The target is uteroglobin, from Laurasiatheria: MKLTIAIVLVTLTLFCRPASTEVCPSLLYVLGNLIAGTPSSFEATLEPFSPDEDMKEATSQLKTLVDTLSPKAKDSMLELMMKIIQSPECA

The starting design is an antibody Fv: VH: EVQLQQSGPGLVKPSQTLSLTCAISGDSIDELGSIWNWIRQSPSRGLEWLGRTIYLGRFLNDYAVSVKSRITINPDTSKNQFSLQLNSVTPEDTAVYYCARLLFEQKGPSVTVGIDVWGQGTMVTVSS VL: QAVVTQPASVSGSPGQSITISCTGTSSNIGRSNYISWYQQHPGKAPKLIIYEVSKRPSGISYRFSGSKSGNTASLTISGLQAEDEANYYCSSGAFRPSFGGGTKVTVL

Modelled complex:
């Protein structure tokens, strides 16, 4: 649990840098599908970025891990994600 | 074609609760990434965003600071509707209230965002 | 006070081009792509005419164009027609939109 949360938070930090507001809606779309989507809907959000096979395997393993989280843990991740994208840097 | 049909009373007494409902046709309230808003318009405040709900496996709400202590937005998936509840109203809450869809769709590597569908509006007067 | 500022009114003659400004800060206009414009005729709901600074929804006339320079976004209506007489609102922000005070366009 703690390691999984740490991995997700590190991933969010790396993708949610405050340098530009243009990426925030795209990131919400991808992360929303990661947490609440199906494996196929999540994979579809990645296809426009042309991931290689190693990237696809890594993100597939991440999706599998996220799908094992409790409903409360997923809700907490969604709440935190919404707070991040509603910040002035992303609004 | 997506359409939003509003209903609710047009006269509310001070200190009571304003309640409005928005029925959605041509779209599903619980489609992943769907975003549904309430916006009001008055001569003194112009257009004012009040809040929204977004479906990301569950509904997540966000409200304008000015009304956050008094507002609730309630989605109802069985009726494909969402409602506005605004408590403890005063005459300053007199406005035309609109429900609206915020378009949120992936288009290649980018995402389209914009309020593209509005309900017909409901004039709500808060008066003794 | 509105986060973004519009002139109260703009007028023009049929066939002319007019421009409506929407002025803010670097954070809500200058560096933002989430700027929209809405047309509202009396008694009607607002209608989206421009989103993401310069994009037109399907069904919106090419006479409407949007642009941004510095901290000012602009809506331009070319070939002004009587039906363009309405109120026009800009908004800033993707998920928490803030609206300008509106501009009344009068066709002379």
């Amino acid at each position: 649990m703690k390691l999984t949360i740490a991995i997700v938070l590190v991933t969010l930090t790396l993708f949610c840098r405050p340098a530009s507001t243009e990426v925030c809606p795209s990131l919400l779309y991808v992360l929303g599908n990661l947490i609440a989507g199906t494996p196929s809907s999540f994979e579809a959000t990645l296809e426009p970025f042309s991931p290689d096979e190693d990237m696809k395997e890594a993100t597939s393993q991440l999706k599998t891990l996220v799908d094992t989280l409790s409903p409360k843990a997923k809700d907490s991740m969604l709440e935190l994600m919404m707070k991040i994208i509603q910040s002035p840097e992303c609004a | 074609e997506v359409q939003l049909q509003q209903s609710g009373p047009g006269l509310v007494k001070p200190s009571q609760t304003l309640s409005l409902t928005c029925a959605i046709s041509g779209d599903s309230i619980d489609e992943l990434g769907s975003i549904w808003n309430w916006i009001r318009q008055s001569p003194s405040r112009g257009l004012e965003w009040l809040g929204r709900t977004i479906y990301l496996g569950r509904f997540l709400n966000d409200y304008a600071v000015s009304v956050k202590s008094r507002i609730t937005i309630n989605p109802d998936t069985s009726k494909n509707q969402f409602s506005l509840q605004l408590n403890s109203v005063t005459p300053e809450d007199t406005a035309v209230y609109y429900c609206a869809r915020l378009l949120f769709e992936q288009k290649g590597p980018s995402v389209t965002v914009g309020i593209d569908v509005w309900g017909q509006g409901t004039m709500v007067t808060v008066s003794s | 006070q509105a986060v973004v500022t519009q002139p109260a009114s703009v007028s023009g003659s049929p066939g002319q081009s007019i421009t409506i400004s929407c002025t803010g800060t670097s954070s809500n206009i200058g560096r933002s792509n989430y700027i929209s414009w809405y047309q509202q005729h009396p008694g009607k709901a607002p209608k989206l005419i421009i989103y993401e600074v310069s994009k037109r929804p399907s069904g919106i006339s090419y006479r409407f164009s949007g642009s941004k320079s510095g901290n000012t976004a602009s809506l331009t209506i070319s070939g002004l027609q009587a039906e363009d007489e309405a109120n026009y609102y800009c908004s800033s922000g993707a998920f928490r939109p803030s609206f300008g005070g509106g501009t009344k366009v009068t066709v002379l």

The site is mostly helical. Target P25, L28, Y29, L78, M82 and I85 offer hydrophobic surface, while target T21, E22, D75, E79 and Q86 offer polar partners. The heavy chain covers most of this, and the light chain sits around target T21, E22, P25 and I85. Numbering is sequential along each chain and follows no antibody scheme.

Every structure and outcome here is computed, with predicted interfaces rather than assays deciding each comparison. Each round is judged against the parent sequence, meaning the best design so far.

Round 1 makes the heavy-chain swaps I54→E/L56→N and scores far below the parent sequence. In CDR-H2, I54 rests against target M82 and L56 against target L78. The variant has no reliable pose, so its contacts are unknown, but a carboxylate and an amide are plausibly poor partners for these greasy side chains.

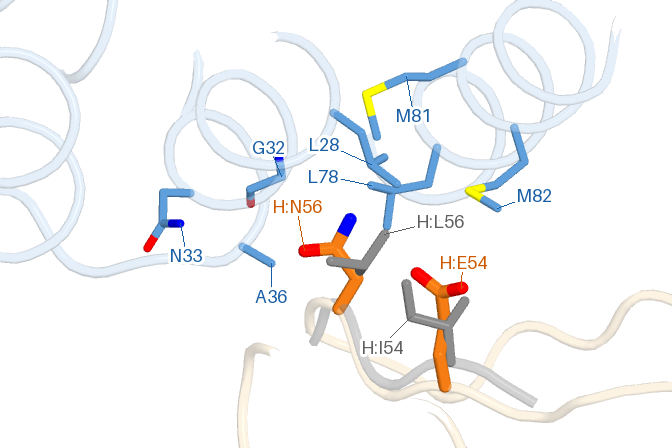
Heavy-chain I54→E/L56→N is laid onto the parent's pose, with old side chains gray, new ones orange and target residues, including L78 and M82, blue. These views use one predicted model apiece and draw its polar contacts as dashes; the text goes by what most predictions agree on, which may be fewer bonds.

Round 2, heavy-chain I54→S/L56→G, underperforms badly in silico. Again the complex cannot be placed with confidence. These swaps add no charge, which suggests that losing hydrophobic bulk over target L78 and M82 is costly in itself, though glycine may also loosen the loop.

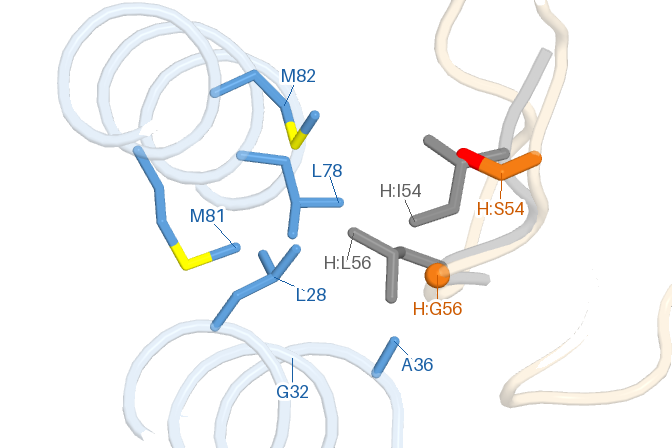
Heavy-chain I54→S/L56→G is overlaid on the parent's pose beside target L78, M81 and M82.

Round 3 pairs heavy-chain L32→I with light-chain G93→S and is predicted to be damaging. The isoleucine keeps leucine's contacts with target N33 and A36 and adds target Y29 and G32. The serine, like glycine, only grazes target A91. Nearby contacts are reshuffled: heavy-chain L56 gains target L28 and M82, while heavy-chain I54 and F104 lose target M82 and P25, respectively. Extra contacts at a swapped residue need not improve the whole interface.

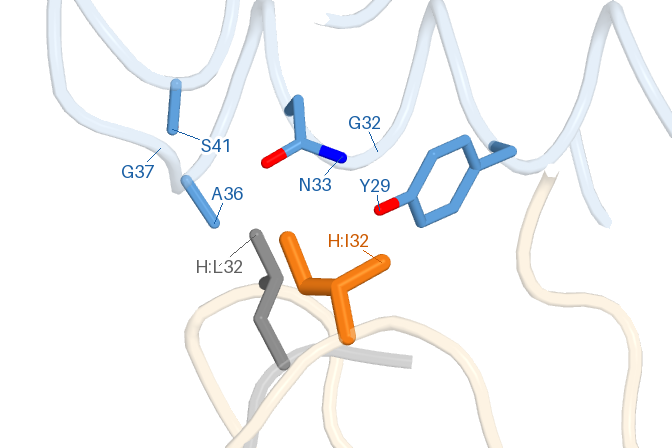
Heavy-chain L32→I is shown with target Y29, G32, N33 and A36.

Round 4 combines heavy-chain G33→F with light-chain S32→T/G93→F, and the variant scores above the parent sequence. Where glycine has no steady contact, heavy-chain F33 lies against target L28, Y29 and G32. Light-chain T32 turns a glancing contact with target T21 into a hydrogen bond, while light-chain F93 finds no lasting partner. The new hydrophobic cover and the hydrogen bond may both help, but neither is isolated. All three swaps carry forward.

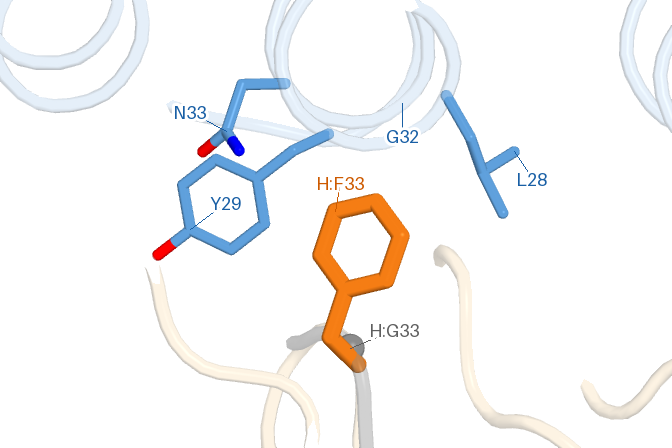
Heavy-chain G33→F appears beside target L28, Y29 and G32.

In round 5, heavy-chain P109→N with light-chain T32→H underperforms in silico. The CDR-H3 proline sits against target P48 and F49 and makes a backbone hydrogen bond to target S26, whereas asparagine keeps only the F49 contact. The histidine touches target T21 without threonine's hydrogen bond. Either loss could matter, as could the loss of proline's rigidity.

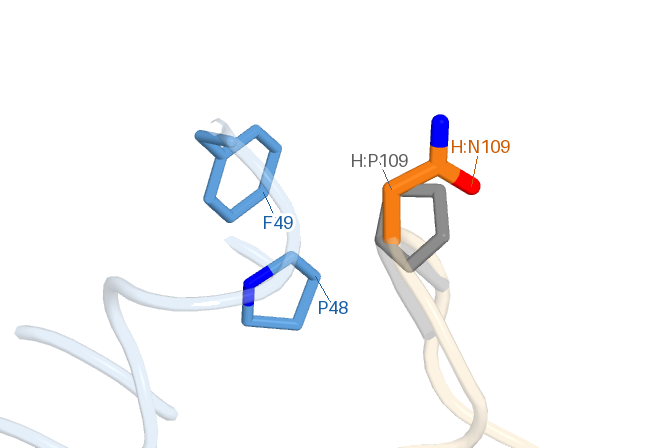
Heavy-chain P109→N is shown with target P48 and F49.

Round 6 tries heavy-chain Q106→R with light-chain N33→T and scores below the parent sequence. Arginine preserves glutamine's contacts with target Y29 and T45, including the hydrogen bond to the T45 backbone, and also reaches target P48. Threonine still hydrogen-bonds to target E22 but lacks the backbone bond that asparagine makes there. Heavy-chain P109 also loses its bond to target S26, so poorer hydrogen bonding may outweigh the added packing.

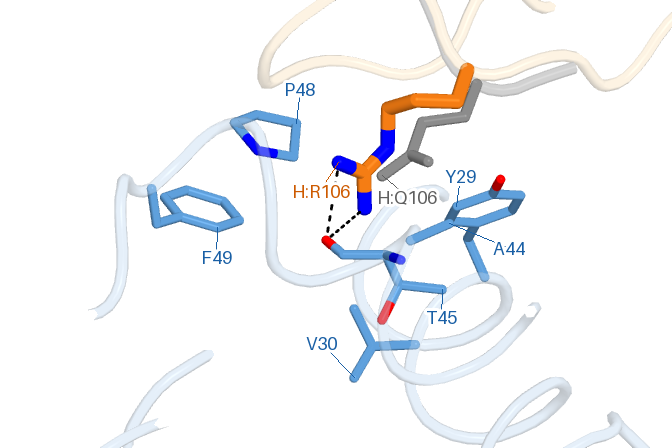
Heavy-chain Q106→R is drawn with target Y29, T45 and P48.

Round 7, heavy-chain L56→D with light-chain Y34→H, is predicted to be severely damaging. In the parent sequence, the leucine covers target L78 and the tyrosine lies against target E22 and P25. No trustworthy pose emerges for the variant. Burying aspartate against a leucine is probably costly, in line with rounds 1 and 2, though the histidine may share the blame.

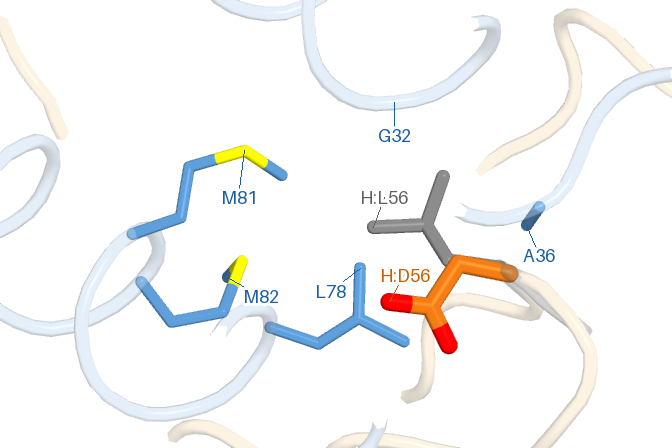
Heavy-chain L56→D is laid onto the parent's pose near target L78, M81 and M82.

Round 8 introduces heavy-chain F33→L/L60→M, which outperforms the parent sequence in silico. Leucine at heavy-chain 33 keeps only the contact with target Y29, so an aromatic ring appears unnecessary there. In CDR-H2, methionine retains the old leucine's contacts with target L78 and M82 and adds target E79. Its longer, flexible chain may fit this helix more closely, although the two effects cannot be separated. Both swaps are kept.

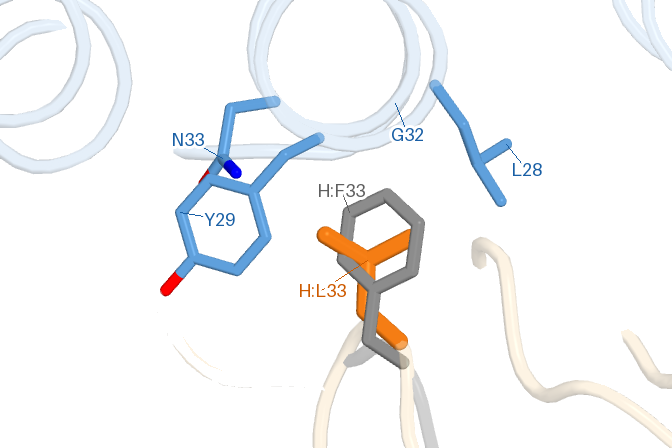
Heavy-chain F33→L is shown beside target L28, Y29 and G32.

In round 9, light-chain F93→G/R96→N scores above the parent sequence. Light-chain 93 returns to glycine, shedding a ring with no steady target contact and just brushing target A91. Further along CDR-L3, arginine's packing against target A91 gives way to a hydrogen bond from asparagine to the backbone of target I85. A short amide suits that role, but removing the ring may also help. Both swaps enter the parent sequence.

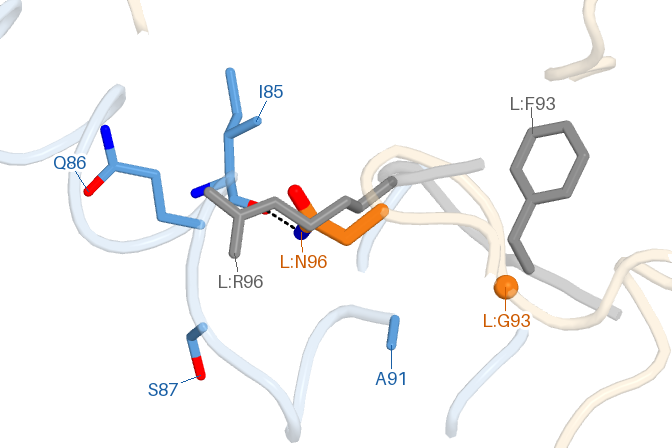
Light-chain F93→G/R96→N appears with target I85, Q86, S87 and A91.

Round 10 makes heavy-chain L33→R/I54→N and underperforms by a wide margin in silico. The original side chains meet target Y29 and M82, respectively, and the variant cannot be docked reliably. A likely reason is that charged and polar groups must give up water to occupy these largely hydrophobic spots, with little in return.

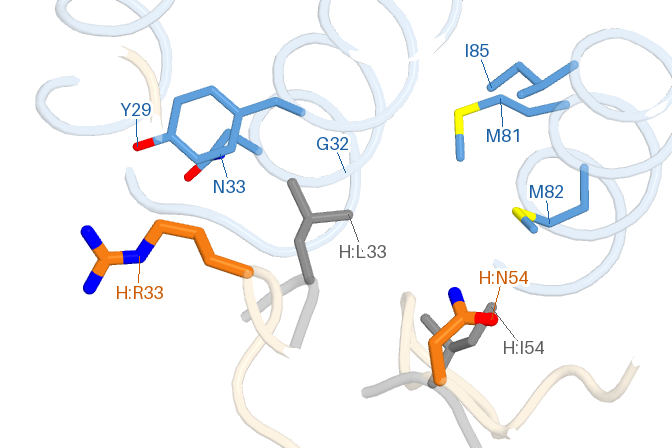
Heavy-chain L33→R/I54→N is overlaid on the parent's pose near target Y29 and M82.

Round 11, heavy-chain S110→Y with light-chain T32→Q, is predicted to be tolerated, with essentially no change. The serine only skims target S26, and tyrosine finds no stable contact. By now light-chain T32 merely brushes target T21, and glutamine does likewise with target T21 and A91. Both positions seem peripheral in this background, and the parent sequence stays.

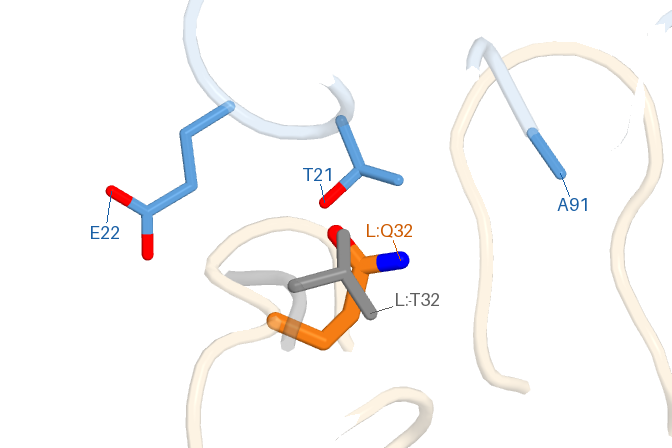
Light-chain T32→Q is shown with target T21, E22 and A91.

Round 12 joins heavy-chain R58→N/V111→R to light-chain Y34→M and scores far below the parent sequence. Before the swaps, heavy-chain R58 forms salt bridges with target D75 and E79, heavy-chain V111 nestles against target P25, S26 and Y29, and light-chain Y34 covers target E22 and P25. Afterwards there is no dependable pose. The lost charge pairing, a bulky cation in valine's place and the missing ring are all possible causes.

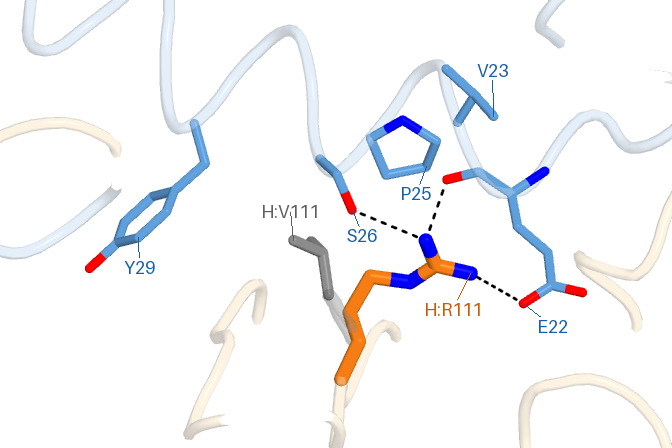
Heavy-chain V111→R is drawn with target P25, S26 and Y29.

In round 13, heavy-chain G57→R with light-chain F95→Y is predicted to be strongly damaging. Glycine hardly reaches target A36, whereas arginine contacts target A36, K74 and L78 and forms a salt bridge with target D75. It also sits close to the like charge of K74. Tyrosine keeps phenylalanine's contacts with target P25, L28 and I85, but light-chain N96 loses its hydrogen bond. Repulsion, loop strain or a hydroxyl in a hydrophobic patch could each outweigh the new salt bridge.

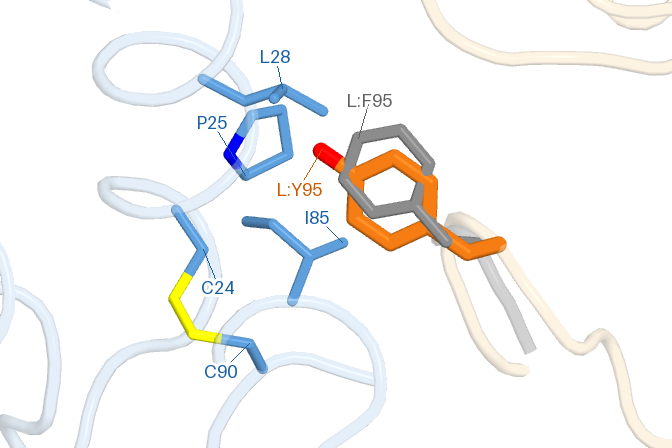
Light-chain F95→Y appears among target P25, L28 and I85.

Round 14 combines heavy-chain F104→M/Q106→I with light-chain Y34→W and underperforms sharply in silico. Methionine reaches target P25, L28 and Y29, as phenylalanine does. Tryptophan keeps tyrosine's contacts and adds packing and a backbone hydrogen bond at target T21. Isoleucine holds target Y29 but loses target T45, having no amide to bond with its backbone, and light-chain N96 again loses its bond to target I85. Those lost bonds may matter, but the contacts do not single out a cause for so large a drop.

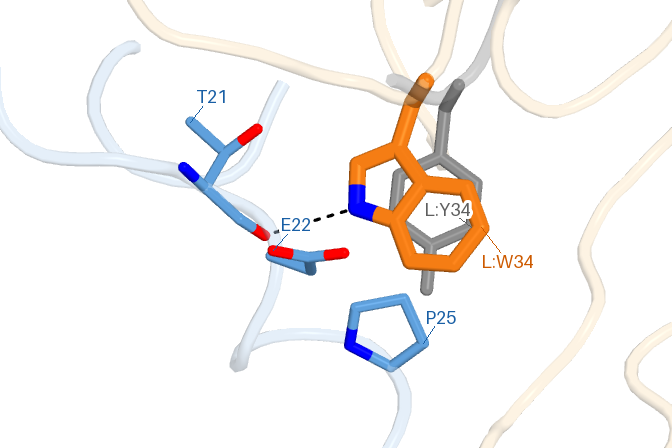
Light-chain Y34→W is shown with target T21, E22 and P25.

Round 15, heavy-chain I54→V/G108→P, scores about level with the parent sequence. Valine still meets target M82, consistent with this position needing hydrophobic character more than isoleucine specifically. Proline firms up glycine's faint contact with target P48, but heavy-chain P109 loses that partner, so gains and losses may cancel. Neither swap is kept.

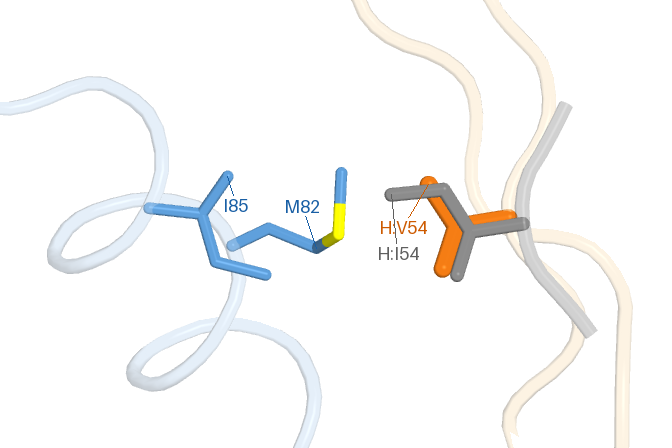
Heavy-chain I54→V is drawn beside target M82 and I85.

The best design overall comes from round 9 and scores far above the start. Its net changes are heavy-chain G33→L/L60→M and light-chain S32→T/R96→N, and its interface is predicted with confidence.

Its sequence is: VH: EVQLQQSGPGLVKPSQTLSLTCAISGDSIDELLSIWNWIRQSPSRGLEWLGRTIYLGRFMNDYAVSVKSRITINPDTSKNQFSLQLNSVTPEDTAVYYCARLLFEQKGPSVTVGIDVWGQGTMVTVSS VL: QAVVTQPASVSGSPGQSITISCTGTSSNIGRTNYISWYQQHPGKAPKLIIYEVSKRPSGISYRFSGSKSGNTASLTISGLQAEDEANYYCSSGAFNPSFGGGTKVTVL

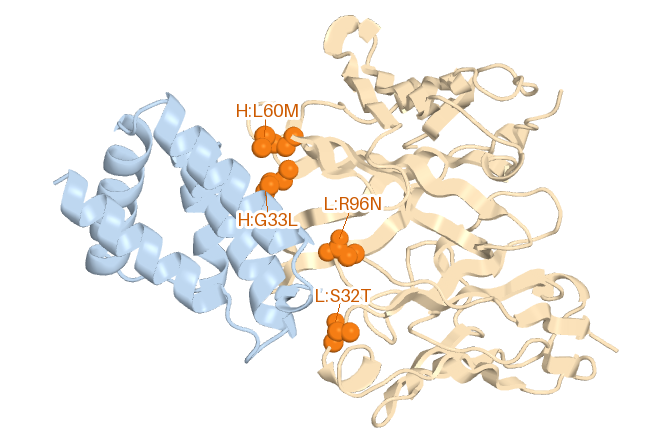
The whole final complex shows the target in pale blue and the binder in pale orange, with side chains that differ from the start as orange spheres.

Against this target, the predictions favor aliphatic or methionine side chains over target L78, M81 and M82: isoleucine or valine at heavy-chain 54, leucine at 56 and methionine at 60. Beside them, heavy-chain R58 pairs with target D75 and E79. The patch at target P25, L28 and Y29 is best served by a hydrophobic residue at heavy-chain 33, together with heavy-chain F104 and V111 and light-chain Y34 and F95, while heavy-chain P109 covers target P48 and F49.

Around these patches, the favored design places hydrogen bonds from heavy-chain Q106 and light-chain N96 to the target backbone at T45 and I85, from light-chain N33 to target E22, and from heavy-chain D62 to target Q86. Heavy-chain 110 and light-chain 32 appear more permissive.

The predictions argue most consistently against polar or charged residues at heavy-chain 54 and 56. They also disfavor variants that put arginine at heavy-chain 33, 57 or 111, replace light-chain Y34, or give up the bonds to the target backbone. Because every swap comes in combination, these preferences remain inferences at any single position.